The binder covered a surface of the UPF0223 protein RBAM_014500 made up of the N-terminal loop and the helix that follows it. Binder helix 3 lay mainly along the start of the loop, while helix 4 met the rest of it and the target helix. Structures and outcomes alike were computed rather than measured, so every effect on binding is a prediction.

Target sequence: MEYQYPMNEDWTTEEAVDVIAFFQQVENAYEKGADRDRLLNAYRRFKEIVPGKAEEKKICSQFEADSTYSPYRTVKQAKQSDQAIIKM

Starting binder: GIKEAYREIMKVLKKHLKGKPGYEELEKELKKALKEVEAAGLEEKKAIEKLKKKMGRVLQKYRKKMGLTKEEYAIASLAILRISKRFAAQ

Co-folded model of the target and the binder:
Amino acid sequence: MEYQYPMNEDWTTEEAVDVIAFFQQVENAYEKGADRDRLLNAYRRFKEIVPGKAEEKKICSQFEADSTYSPYRTVKQAKQSDQAIIKM
Amino acid sequence: GIKEAYREIMKVLKKHLKGKPGYEELEKELKKALKEVEAAGLEEKKAIEKLKKKMGRVLQKYRKKMGLTKEEYAIASLAILRISKRFAAQ
């Protein structure tokens, strides 16, 4: 599946790495399963980098449009689940 | 213009990615993307924007084959964005 990870020229390399890590957790959740704690930790870090709700929605909606994977639904499932592995 | 943006992006990509498996195929596909955008006859700002998008998709296509770390991918992806923005602002 060909799509780009979200990227913003204003992010440091470290921030970009952490954003990539979050979107890779979303990919894992749809493909092989993602560790719940790692996914939520990556999301928490992503929110530190992108604290605004409008920008978060824009970034995540574009990723879903390109990849078909929903970051919103994945994070929601992880928050509501008591399972160690999130599989979408 | 667009050729100068491409050359500056490739300086960064060569510095960080040259030597990784599949780099030569990546470079060929990125050059093909430049040629396709040049053939489209777009105004300069639109051409740079289209090149940016095409190069980003090619980079993603080769990420797993090349075994790029998150840092290597981030450096390359940021270079595509930052350099494209700089040349589009001129």

Each step made one binder mutation in the working design, the best variant up to that point.

## Step 1: Q60I

Gln60, in helix 3, lay against target Tyr3, Gln4 and Tyr5 and hydrogen-bonded to the Tyr3 backbone. After Q60I, predicted affinity was level with the working design, and glutamine stayed. Isoleucine touched the same residues without the hydrogen bond, suggesting that this bond was dispensable.

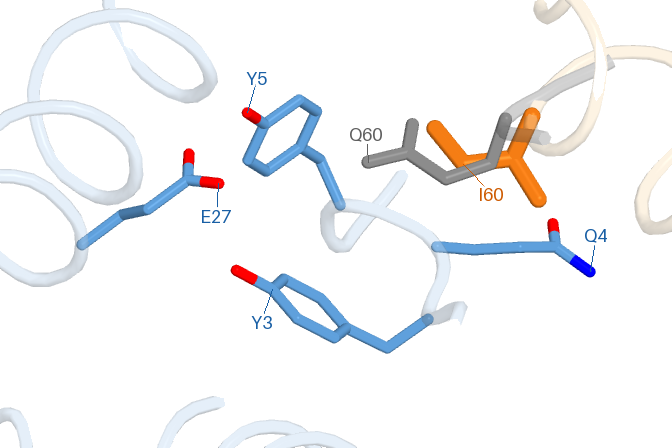
Q60I is shown with the old side chain gray, the new one orange, and target Tyr3, Gln4, Tyr5 and Glu27 blue. Throughout, dashed lines are the polar contacts of just the one model drawn; the discussion ignores those that don't recur across predictions.

## Step 2: K85Y

Lys85, in helix 4, formed a salt bridge with target Glu9. K85Y was predicted to be probably looser and was dropped. Tyrosine found no steady partner, and binder Arg82 lost its packing against Glu9, so the charge pair may have steadied this region.

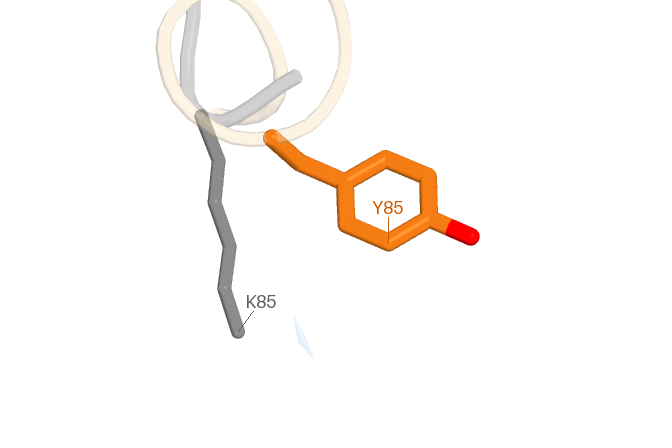
K85Y is shown with the old binder laid onto the new pose and no target residue near enough to draw.

## Step 3: R57I

Arg57, in helix 3, rested against target Gln4. Introducing R57I improved modelled binding, and the mutation was carried forward. Isoleucine packed against target Glu2, and an uncharged, less flexible side chain perhaps settled more easily on the loop.

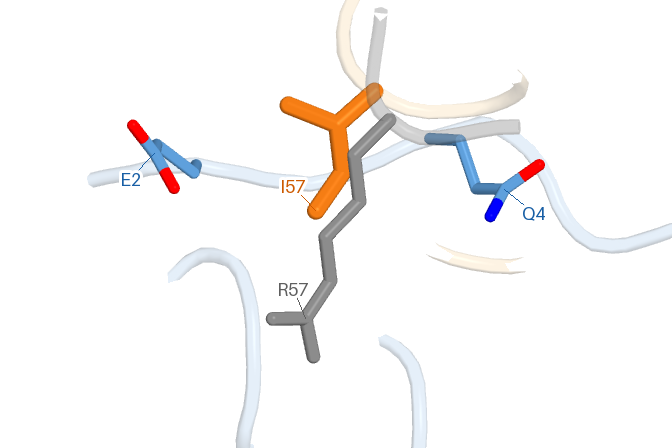
R57I is shown beside target Glu2 and Gln4.

## Step 4: S77F

Ser77, in helix 4, touched target Met7. When S77F was tried, the working design remained the better predicted binder. Phenylalanine reached target Gln4 as well as Met7, but binder Leu81 lost contact with target Glu9, hinting that the ring displaced neighbouring packing.

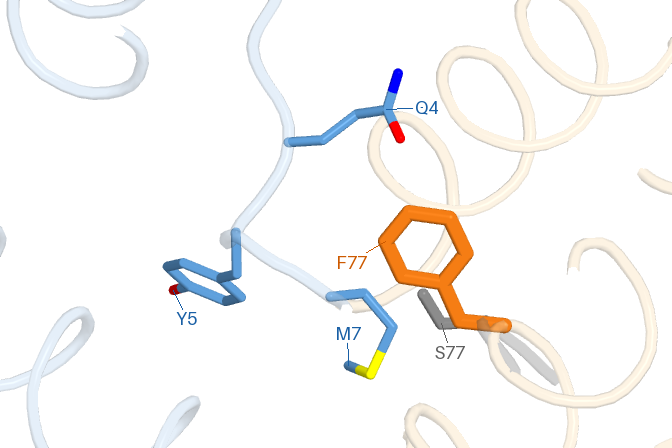
S77F is shown with target Gln4, Tyr5 and Met7.

## Step 5: A74S

Ala74, in helix 4, sat against target Ala16. After A74S, computed affinity fell, and alanine was retained. Serine hydrogen-bonded to the backbone of target Val17, while binder Leu78 lost contact with Ala16. A hydroxyl probably suited this nonpolar patch poorly.

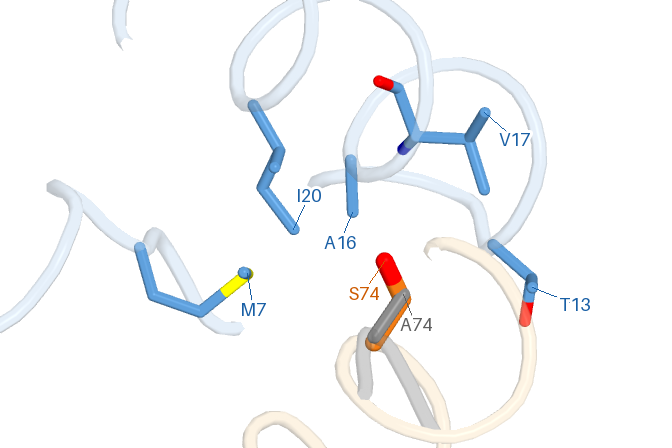
A74S is shown among target Met7, Thr13, Ala16, Val17 and Ile20.

## Step 6: G56K

Gly56, in helix 3, only grazed target Gln4. G56K came out as probably looser in the prediction and was set aside. Lysine packed against Gln4 and hydrogen-bonded to it, but packing of binder Ile57 on target Glu2 and binder Gln60 on target Tyr5 was lost. The added bulk may have shifted the loop.

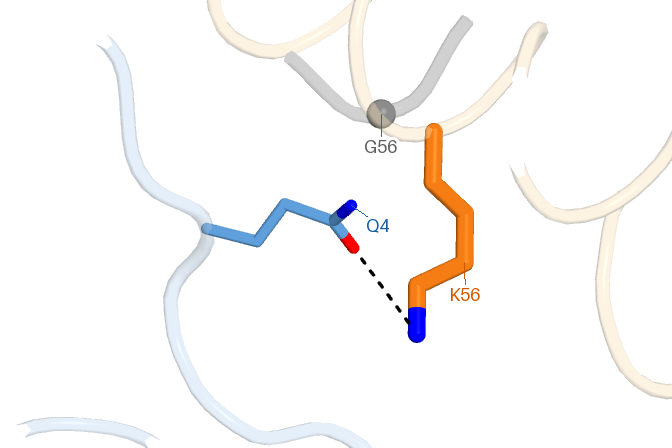
G56K is shown next to target Gln4.

## Step 7: Y73W

Tyr73, in helix 4, contacted target Tyr5 and Ile20. Introducing Y73W brought a large decline in predicted binding, and it was discarded. Tryptophan kept both partners, but binder Gln60 no longer packed against Tyr5, possibly because the larger ring crowded the site.

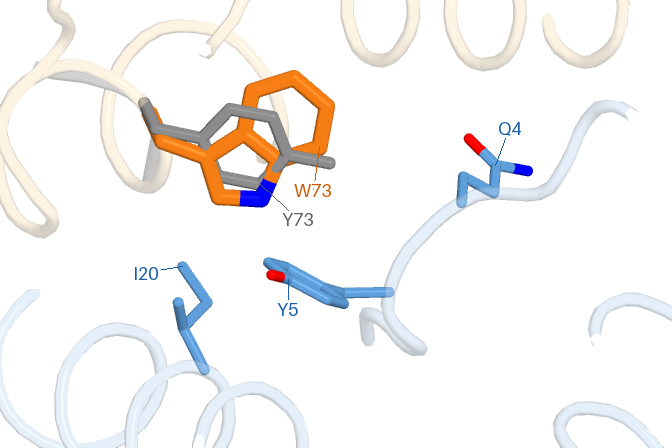
Y73W is shown with target Gln4, Tyr5 and Ile20.

## Step 8: K70M

Lys70, in helix 4, stretched across target Val17, Ile20, Ala21 and Gln24. Set against K70M, the working design was expected to bind better, and it stood. Methionine retained all but Ile20, and losing either that contact or the polar tip could have been the cost.

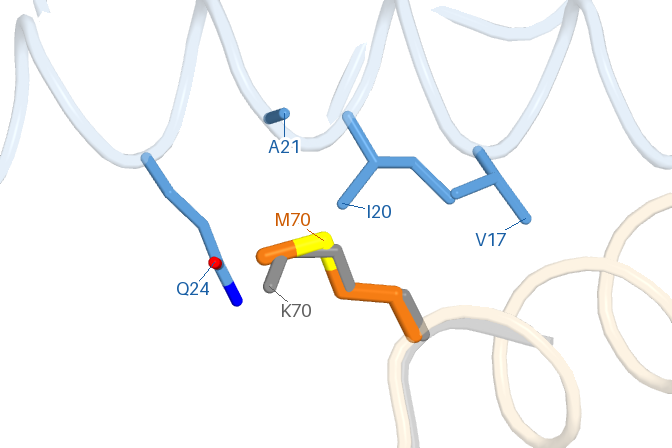
K70M is shown against target Val17, Ile20, Ala21 and Gln24.

## Step 9: Y73M

Binder Tyr73 still lay against target Tyr5 and Ile20. After Y73M, the binder showed a large gain in predicted affinity and became the working design. Methionine touched only Tyr5, but binder Arg63 gained a hydrogen bond to target Tyr3, and binder Ala74 reached target Val17. A slimmer, flexible side chain apparently let both helices seat better, consistent with the tryptophan result.

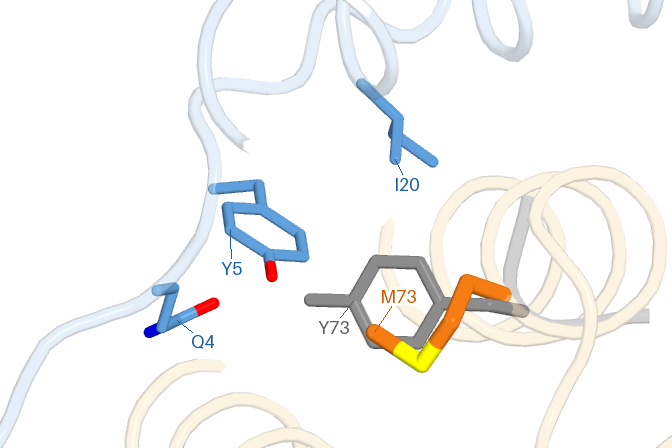
Y73M is shown with target Gln4, Tyr5 and Ile20.

## Step 10: K52Q

Lys52, in helix 3, had no lasting contact with the target. K52Q was probably indistinguishable in modelled binding and was not kept. Glutamine also lacked a partner, as befitted a position outside the interface.

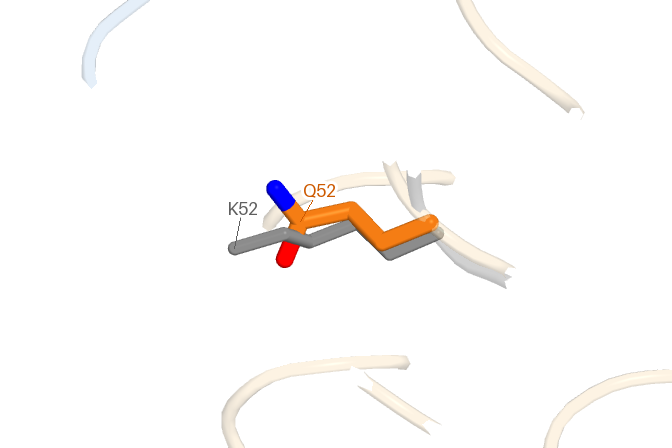
K52Q is shown with no target residue close enough to draw.

## Step 11: R63H

Arg63, in helix 3, hydrogen-bonded to target Tyr3 and Tyr5 and formed a salt bridge with Glu27. Introducing R63H gave no clear shift in predicted binding, so arginine stayed. Histidine held only Tyr5, but binder Lys64 now paired with Glu27, which may have compensated.

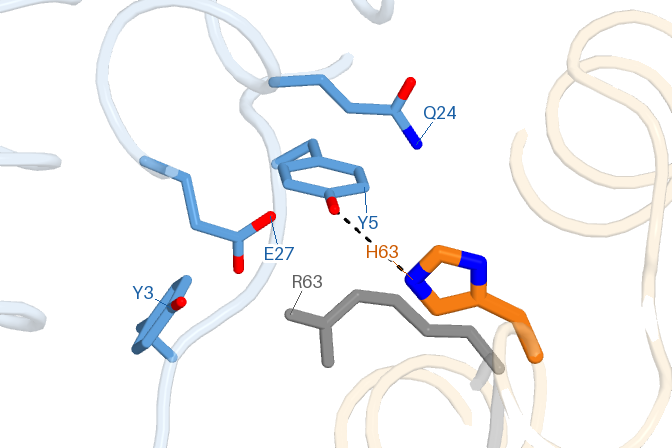
R63H is shown with target Tyr3, Tyr5, Gln24 and Glu27.

## Step 12: I57Y

Binder Ile57 by now touched target Glu2 and Gln4. With I57Y, the working design was matched in computed binding and left unchanged. Tyrosine added contact with target Tyr3, yet either largely nonpolar side chain seemed sufficient.

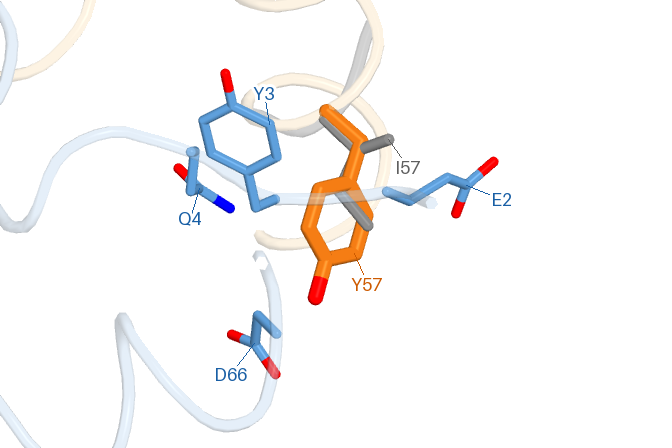
I57Y is shown with target Glu2, Tyr3, Gln4 and Asp66.

## Step 13: L78H

Leu78, in helix 4, nestled among target Met7, Glu9 and Ala16. After L78H, predicted affinity dropped, and leucine was retained. Histidine kept Met7 and hydrogen-bonded to the backbone of target Asn8, probably a poor exchange for the packing against Glu9 and Ala16.

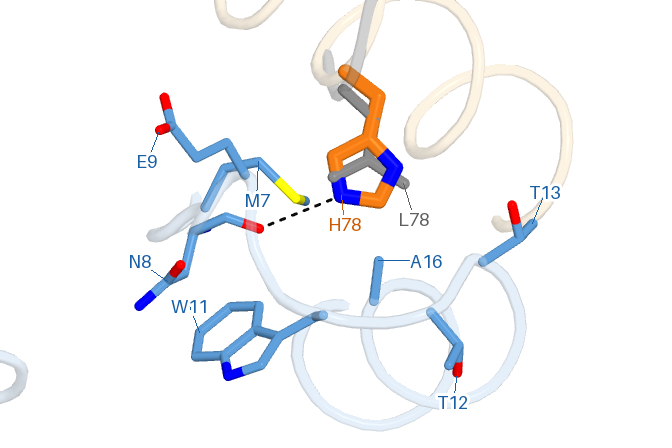
L78H is shown with target residues including Met7, Asn8, Glu9 and Ala16.

## Step 14: K70Q

Binder Lys70 still spanned target Val17, Ile20, Ala21 and Gln24. K70Q was predicted to be probably equivalent and was not adopted. Glutamine packed against Ile20 and Ala21 and hydrogen-bonded to Gln24. Unlike methionine, it preserved a polar tip and the Ile20 contact, which may explain its tolerance.

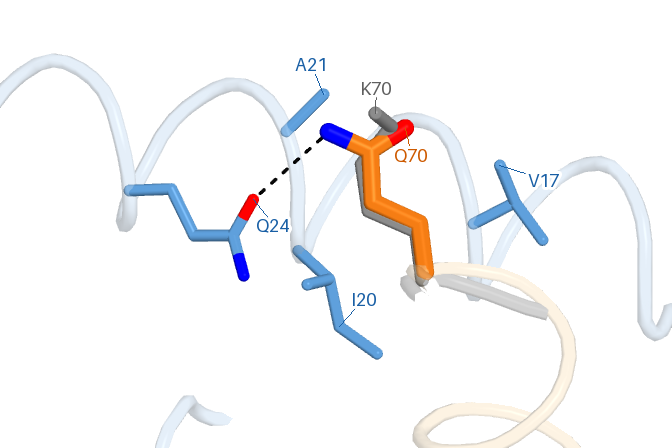
K70Q is shown against target Val17, Ile20, Ala21 and Gln24.

## Step 15: E71K

Glu71, in helix 4, just brushed target Val17. Introducing E71K left modelled binding about the same, and glutamate stayed. Lysine only skimmed target Thr13 and Val17, so charge seemed to matter little at this edge.

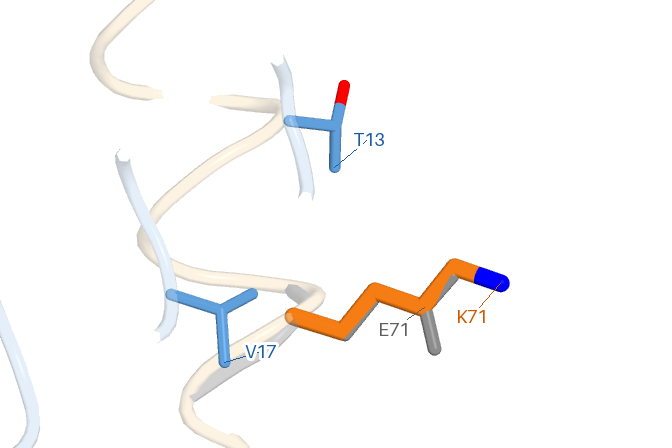
E71K is shown near target Thr13 and Val17.

## Step 16: K53H

Lys53, in helix 3, hydrogen-bonded through its backbone to target Gln4. When K53H was made, the working design was equalled in predicted binding and remained in place. Histidine scarcely met Gln4, suggesting that the bond contributed little.

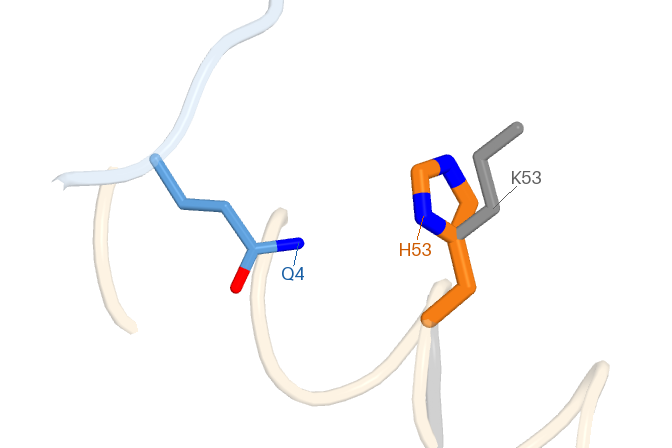
K53H is shown beside target Gln4.

## Step 17: L78Y

Binder Leu78 still contacted target Met7, Glu9 and Ala16. After L78Y, predicted affinity fell sharply, and the mutation was rejected. Tyrosine kept Met7 and Ala16 and hydrogen-bonded to the backbones of target Asn8 and Trp11. However, binder Ala74 lost target Ala16 and Val17, and binder Lys70 lost target Gln24, as though the ring had wedged the helices apart.

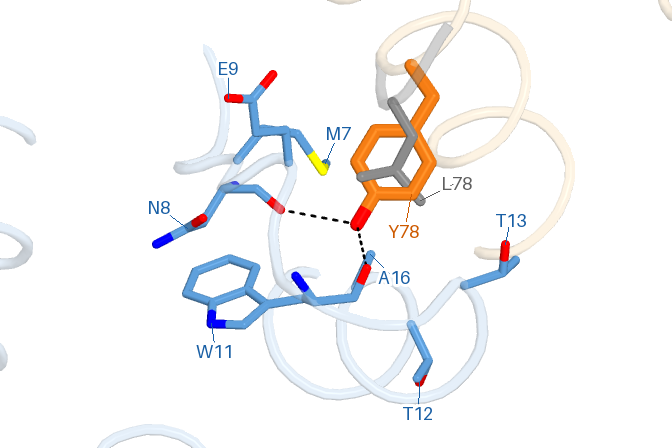
L78Y is shown with target residues including Met7, Asn8, Trp11 and Ala16.

## The final design and what the target favored

The best design overall carried R57I/Y73M. It was predicted to bind far better than the start, and its interface was modelled with confidence.

Final binder: GIKEAYREIMKVLKKHLKGKPGYEELEKELKKALKEVEAAGLEEKKAIEKLKKKMGIVLQKYRKKMGLTKEEMAIASLAILRISKRFAAQ

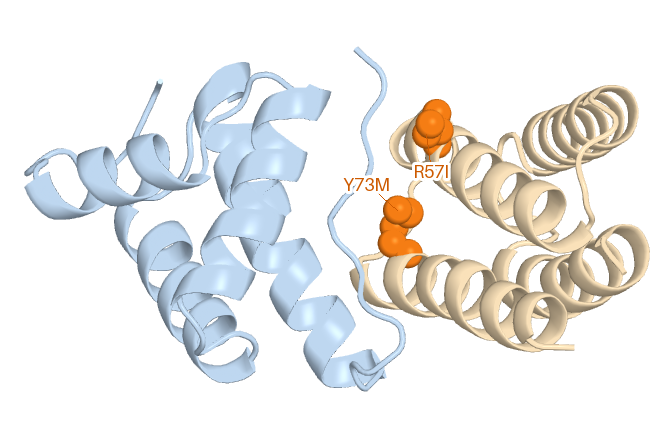
The final complex is shown with the target pale blue, the binder pale orange, and the side chains changed by R57I/Y73M as orange spheres.

Along the target's Glu2 to Tyr5, the predictions favored isoleucine or tyrosine over arginine at binder position 57 and, above all, methionine over an aromatic ring at 73. Binder positions 60 and 63 also packed here, but tolerated isoleucine and histidine respectively. Around target Met7 and the adjoining helix, the models preferred the binder's small Ala74 and Ser77, aliphatic Leu78, and a long, polar-tipped residue at 70. Target Glu9 was held by the positive charge of binder Lys85 and by binder Arg82, which was never varied.

The predictions argued against added bulk at binder positions 56, 73 and 77, rings at 78, a hydroxyl at 74, methionine at 70 and loss of the salt bridge at 85. They favored a close fit of both helices over new hydrogen bonds that came at the expense of nearby packing.